# Substitutions in a nanobody directed at an Smr domain-containing protein

The target was an Smr domain-containing protein from Chloroflexota bacterium.

Target sequence: MADLGTPGEPVLDLHGLRVAEAVRRTNGFLFGEQARGTISVRIVTGHGTGAVKEAIRELLRGHPAVASARPALRTDAAMLVLLKPPRAGRRP

Starting nanobody sequence: QVQLVESGGALVQPGGSLRLSCAASGFTSPIIAMRWYRQAPGKEREWVAGMLVILGSTSYEDSVKGRFTISRDDARNTVYLQMNSLKPEDTAVYYCNVLSDRNYWGQGTQVTVSS

Everything said here about structure and binding was drawn from computed predictions, not from measurements.

1. The first mutant put asparagine in place of the nanobody's Ala33 in CDR1 and tyrosine in place of Ser57 in CDR2 (numbered sequentially along the chain). Ala33 had only grazed the target's Glu58, and Ser57 had no consistent contact. Predicted affinity fell relative to the starting design, which remained the reference. No reliable complex was modelled, so the effects of the two larger side chains could not be separated.

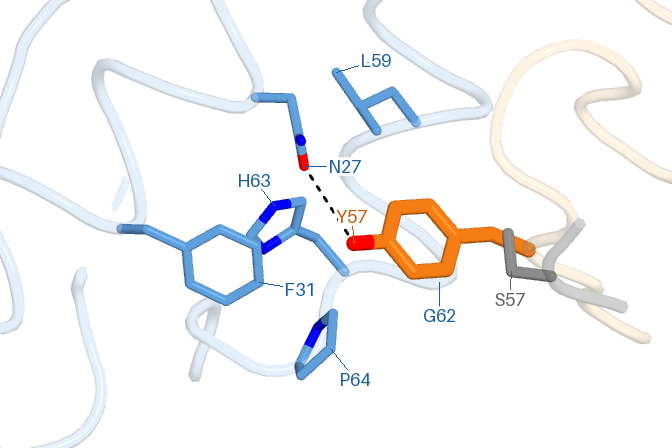
Tyrosine in place of Ser57 near target Asn27, His63 and Pro64, with the old side chain gray, the new one orange and target residues blue. The close-ups each come from a single predicted structure, whose polar contacts are dashed; the text counts only contacts that most of the models share.

2. Phenylalanine took the place of Arg35, which had formed salt bridges with target Glu54 and Glu58, and asparagine that of Leu55, which had rested against target Asn27. The pair was computed to be strongly unfavorable, and the binder's position became uncertain. Phenylalanine cannot balance the charge of glutamate, and asparagine offers less nonpolar surface than leucine. Either change may have mattered.

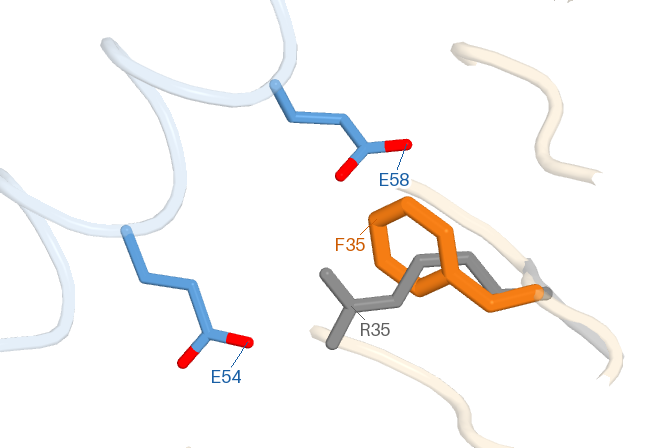
Phenylalanine in place of Arg35, overlaid on the reference pose beside target Glu54 and Glu58.

3. Asparagine in place of Ala33 returned, now with methionine in place of Ile54. The alanine had lain at the edge of target Glu58, and the isoleucine against target Ala20. This mutant was predicted to bind much more weakly and had no dependable pose. Suspicion fell on Asn33, which it shared with mutant 1.

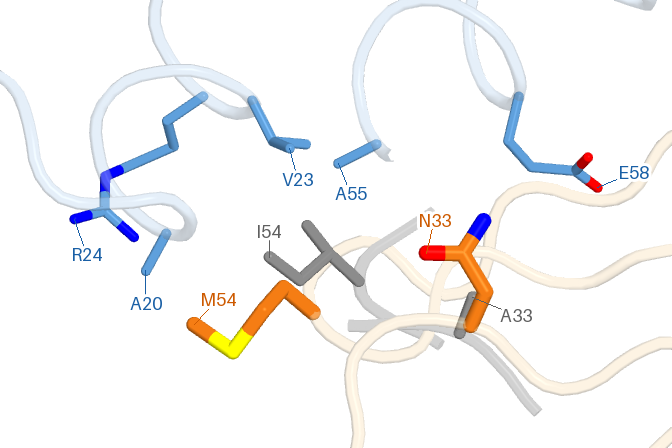
Methionine in place of Ile54 and asparagine in place of Ala33, near target Ala20, Val23 and Glu58.

4. Tyrosine went in place of both Leu52 in CDR2 and Leu99 in CDR3. Leu52 had packed against target Glu58 and Leu59, and Leu99 against target Glu54 and Ala55. The calculation heavily disfavored the result and gave no trustworthy complex. Both leucines faced a target helix, where a long, rigid ring with a polar tip may have been hard to accommodate at one site or both.

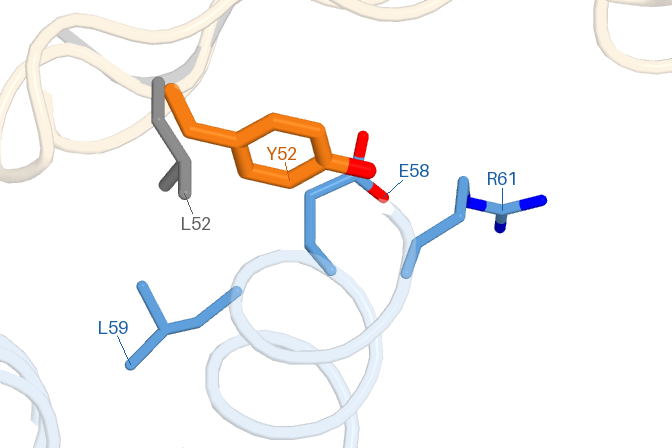
Tyrosine in place of Leu52, overlaid on the reference pose near target Glu58, Leu59 and Arg61.

5. This mutant carried isoleucine in place of Arg35, the partner of target Glu54 and Glu58, and phenylalanine in place of Leu99, which had touched target Glu54 and Ala55. Predicted affinity fell steeply, with no well-defined binding mode. As in mutant 2, a hydrophobic residue had replaced the arginine, suggesting that the glutamates needed their positive partner.

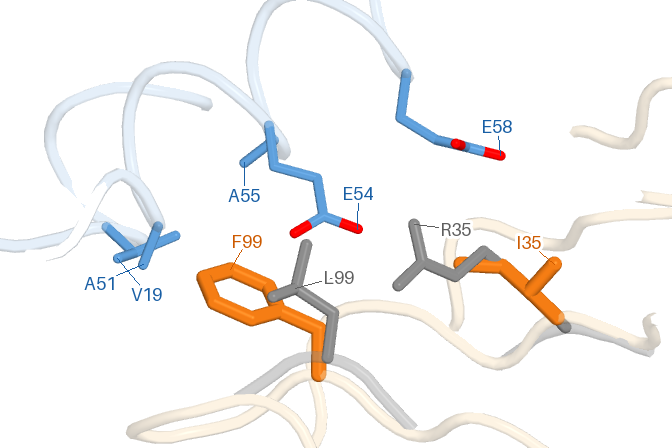
Isoleucine in place of Arg35 and phenylalanine in place of Leu99, overlaid on the reference pose near target Glu54, Ala55 and Glu58.

6. Methionine in place of Ile54 was combined with tyrosine in place of Ser57. The isoleucine had contacted target Ala20, while the serine had lacked a steady partner. The mutant was predicted to bind much more tightly and became the reference, carrying both substitutions forward. Met54 reached target Val23 as well as Ala20. Tyr57 hydrogen-bonded to target Asn27 and lay against Leu59, Gly62, His63 and Pro64, where a target helix gives way to a loop. The ring probably covered surface that serine was too short to reach, although the credit could not be divided. Each substitution had earlier been paired with Asn33, which now looked the likely cause of those setbacks.

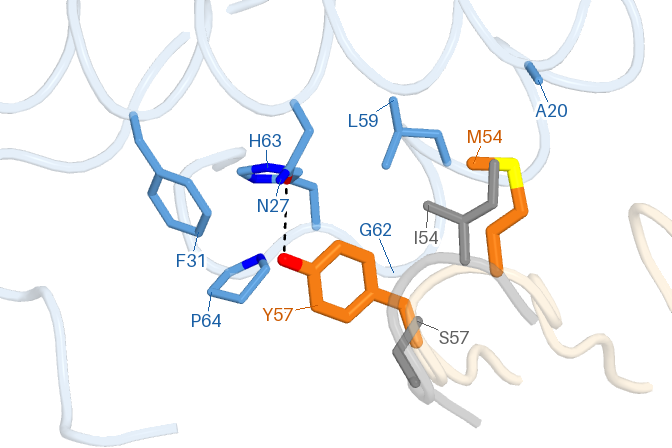
Tyrosine in place of Ser57 and methionine in place of Ile54, near target Ala20, Asn27, His63 and Pro64.

7. Next came serine in place of Ile32 and arginine in place of the binder's Ser59. Ile32 had sat against target Val19 and Ala55, and Ser59 against target Arg61. The substitutions were predicted to impair binding severely, and no convincing pose emerged. Serine would have given up hydrophobic packing, while the new arginine may have been repelled by the target's Arg61.

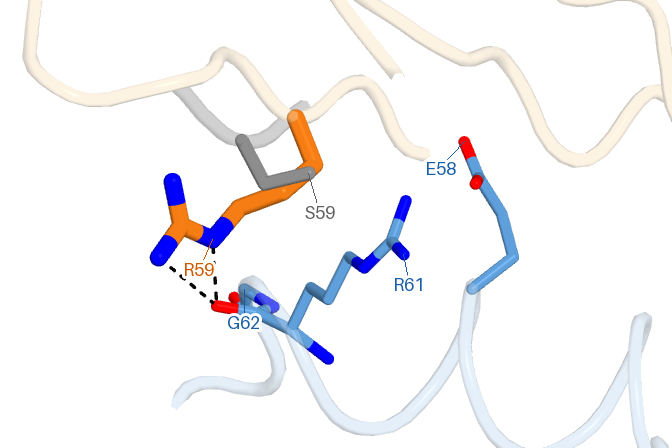
Arginine in place of Ser59, near target Glu58, Arg61 and Gly62.

8. Phenylalanine was placed at Tyr57 and lysine at Arg102. The tyrosine had bonded to target Asn27 and packed around His63 and Pro64, whereas the arginine had made no lasting contact. Predicted affinity fell. Phe57 still packed, against target Phe31, Leu59, His63 and Pro64, but had no hydroxyl for the bond to Asn27. Lys102 also lacked a steady partner, so the missing hydrogen bond was the likelier explanation. The binder's Arg35 also came close to the like-charged target Arg61.

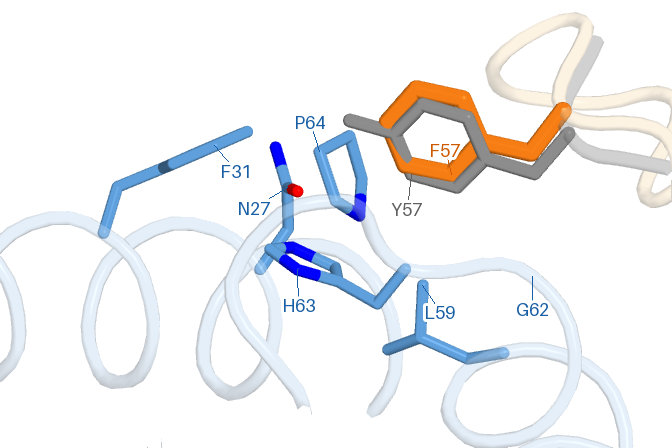
Phenylalanine in place of Tyr57, near target Asn27, Phe31, His63 and Pro64.

9. Serine returned in place of Tyr57, which had spanned target Asn27 to Pro64, and leucine came in place of Ser59, the neighbor of target Arg61. This combination was strongly disfavored by the calculation, which could not place the binder with confidence. Removing the ring plausibly undid much of the gain in mutant 6, and leucine may have crowded Arg61.

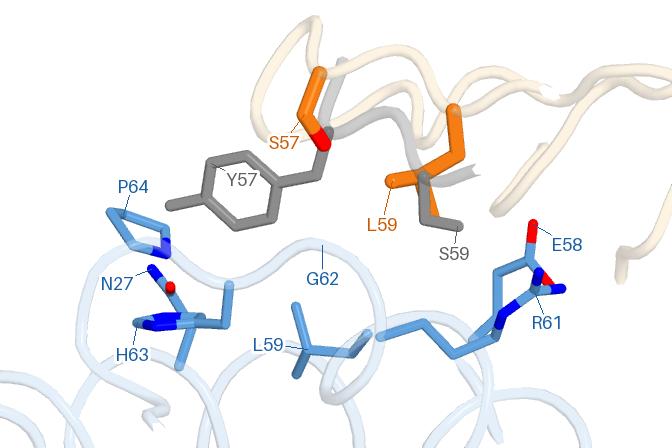
Serine in place of Tyr57 and leucine in place of Ser59, near target Asn27, Arg61 and Pro64.

10. Glutamine went in place of both Leu55 and Leu99, and valine in place of Tyr57. Leu55 had touched target Val23 and Asn27, Leu99 target Glu54, and Tyr57 target Asn27 and the patch around His63. Binding was predicted to be far weaker, and the pose was unresolved. The glutamines made nonpolar contact sites polar, and valine had neither tyrosine's reach nor its hydroxyl, so several causes were possible.

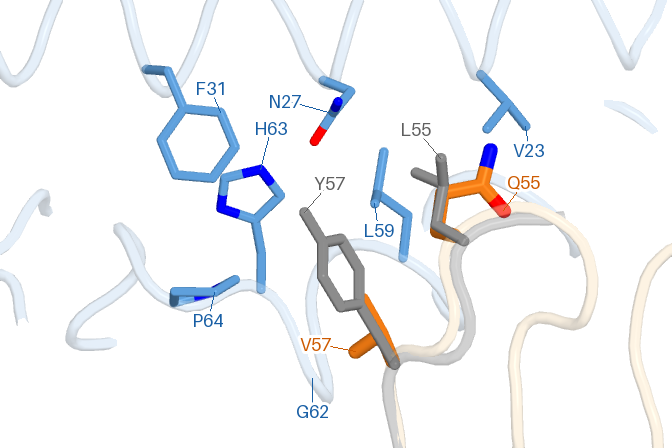
Valine in place of Tyr57 and glutamine in place of Leu55, overlaid on the reference pose near target Val23, Asn27 and Pro64.

11. In CDR3, phenylalanine was tried in place of Leu99 and lysine in place of Asn103. Both old residues had met target Glu54, the leucine by packing and the asparagine through a hydrogen bond. Predicted affinity rose, and this mutant became the reference. Phe99 covered target Ala51 as well as Glu54, and Lys103 formed a salt bridge with Glu54, although Tyr57 lost touch with target Leu59. Broader packing and charge pairing could each have helped. Since phenylalanine was accommodated here, the loss of Arg35 seemed the better explanation for mutant 5.

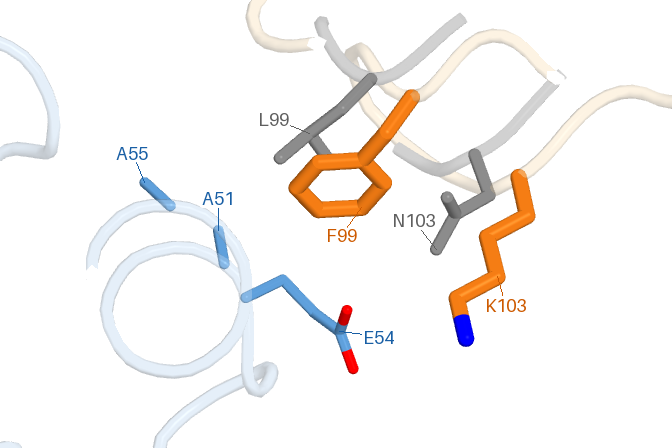
Phenylalanine in place of Leu99 and lysine in place of Asn103, near target Ala51, Glu54 and Ala55.

12. Isoleucine in place of Leu55 accompanied glycine in place of Ser59. The leucine had lain on target Val23 and Asn27, and the serine on target Arg61. These substitutions were computed to be highly unfavorable and yielded no credible complex. The contacts did not explain so large an effect from such modest changes, though isoleucine's branching near the backbone or glycine's flexibility might have disturbed the shape of CDR2.

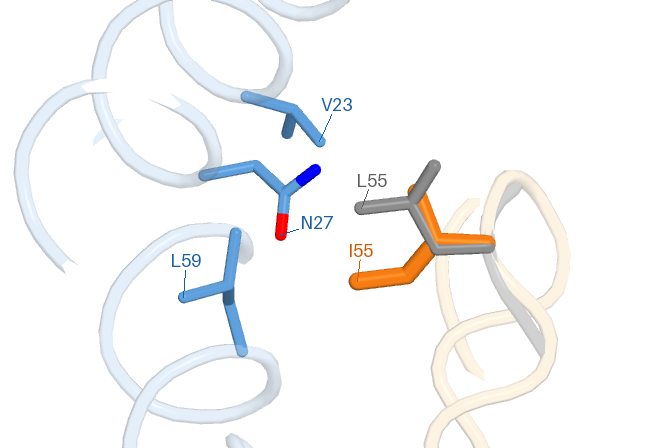
Isoleucine in place of Leu55, overlaid on the reference pose near target Val23, Asn27 and Leu59.

13. Proline was introduced in place of Arg35, and serine in place of Tyr57. The arginine had paired with target Glu54 and Glu58 while lying near Arg61, and the tyrosine had engaged target Asn27, Gly62, His63 and Pro64. Predicted affinity dropped sharply, leaving no reliable pose. Any relief of repulsion from Arg61 was presumably outweighed by the loss of the salt bridges and the ring. Proline could also have distorted the binder's backbone.

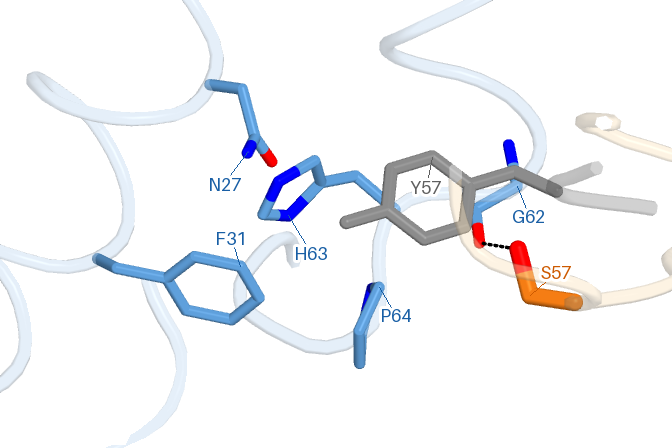
Serine in place of Tyr57, near target Asn27, Gly62, His63 and Pro64.

14. CDR2 received isoleucine in place of Leu52, tyrosine in place of Leu55 and arginine in place of Tyr57. On the target, Leu52 had touched Glu58 and Leu59, Leu55 had touched Val23 and Asn27, and Tyr57 had joined Asn27 to the His63 loop. The changes were predicted to impair binding greatly, and the docking was uncertain. Flexible, charged arginine was probably a poor stand-in for the ring, and tyrosine may have been too bulky at position 55.

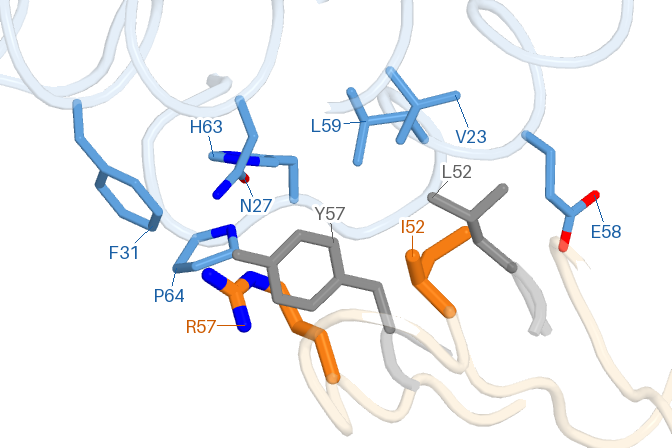
Arginine in place of Tyr57 and isoleucine in place of Leu52, near target Asn27, Glu58, Leu59 and His63.

15. Proline in place of Leu55 was paired with aspartate in place of Tyr57. Both old residues had contacted target Asn27, with the leucine also reaching Val23 and the tyrosine Gly62, His63 and Pro64. The calculation disfavored this mutant by a wide margin and settled on no firm pose. Aspartate would have brought a short, charged group to surface that had suited an aromatic ring, and proline may have strained the loop.

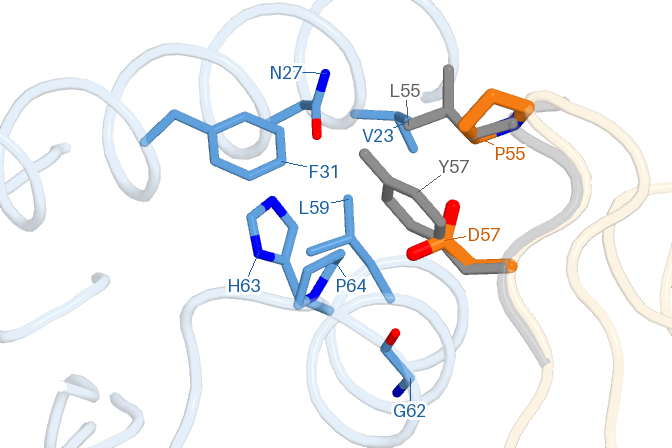
Aspartate in place of Tyr57 and proline in place of Leu55, overlaid on the reference pose near target Val23, Asn27 and His63.

16. Isoleucine went in place of both Leu52 and Phe99, and lysine in place of Met54. Leu52 had packed against target Glu58 and Leu59, Phe99 against target Ala51 and Glu54, and Met54 against target Ala20 and Val23. The mutant was predicted to bind more tightly and became the reference. Ile52 kept the leucine's contacts, Ile99 added target Ala55, and Lys54 had no steady partner. The binder's Ile32 left Ala55 and took up Ala20 and Val23, and Arg35 packed against target Glu58, while Ala33 and the backbone of Met51 lost contact with that glutamate. Repacking may have made up for the methionine, but no single substitution could be credited.

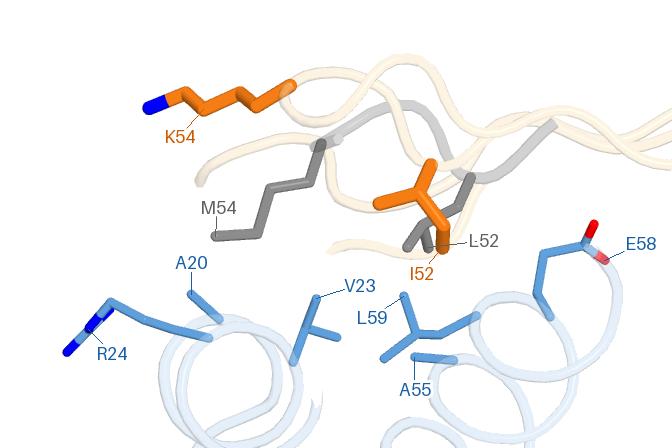
Isoleucine in place of Leu52 and lysine in place of Met54, near target Ala20, Val23, Glu58 and Leu59.

Mutant 16 was the best design overall, with a confidently modelled interface and a predicted affinity far above that of the start. It differed from the starting nanobody by Ile52, Lys54, Tyr57, Ile99 and Lys103.

Final sequence: QVQLVESGGALVQPGGSLRLSCAASGFTSPIIAMRWYRQAPGKEREWVAGMIVKLGYTSYEDSVKGRFTISRDDARNTVYLQMNSLKPEDTAVYYCNVISDRKYWGQGTQVTVSS

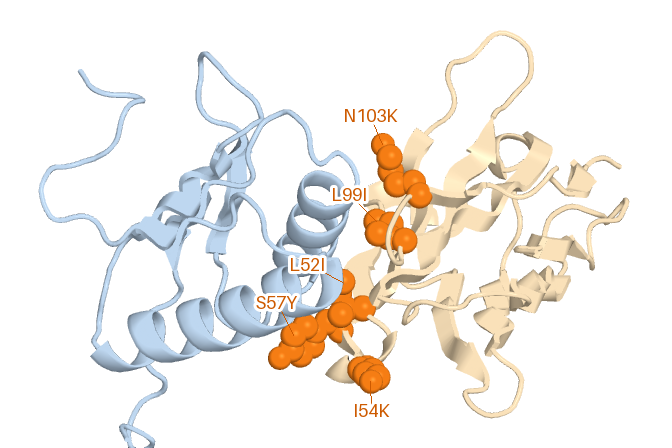
The final complex, with the target pale blue, the nanobody pale orange and the side chains that differ from the start as orange spheres.

The predictions favored a binder that combined positive charge at the target's Glu54 and Glu58 with close packing around them. Arg35 supplied the salt bridges, and in the final model the binder's Trp47 and Ser59 hydrogen-bonded to Glu58 and rested against target Arg61. Lysine suited position 103, although it ended up packing on target Ala51 and Glu54 without its earlier salt bridge. Position 57 did best with tyrosine, whose ring lay on target Phe31, Leu59, His63 and Pro64 while its hydroxyl could reach Asn27.

Elsewhere the calculations favored nonpolar side chains: isoleucine at 32 for target Val19, Ala20 and Val23, leucine or isoleucine at 52 for target Glu58 and Leu59, leucine at 55 beside target Asn27, and isoleucine or phenylalanine at 99 over target Ala51 and Glu54. Position 54 was more permissive. Changes to avoid included asparagine at 33, serine at 32, and replacement of Arg35, Leu55, Tyr57 or Ser59, with the caution that each was only ever tested alongside other substitutions.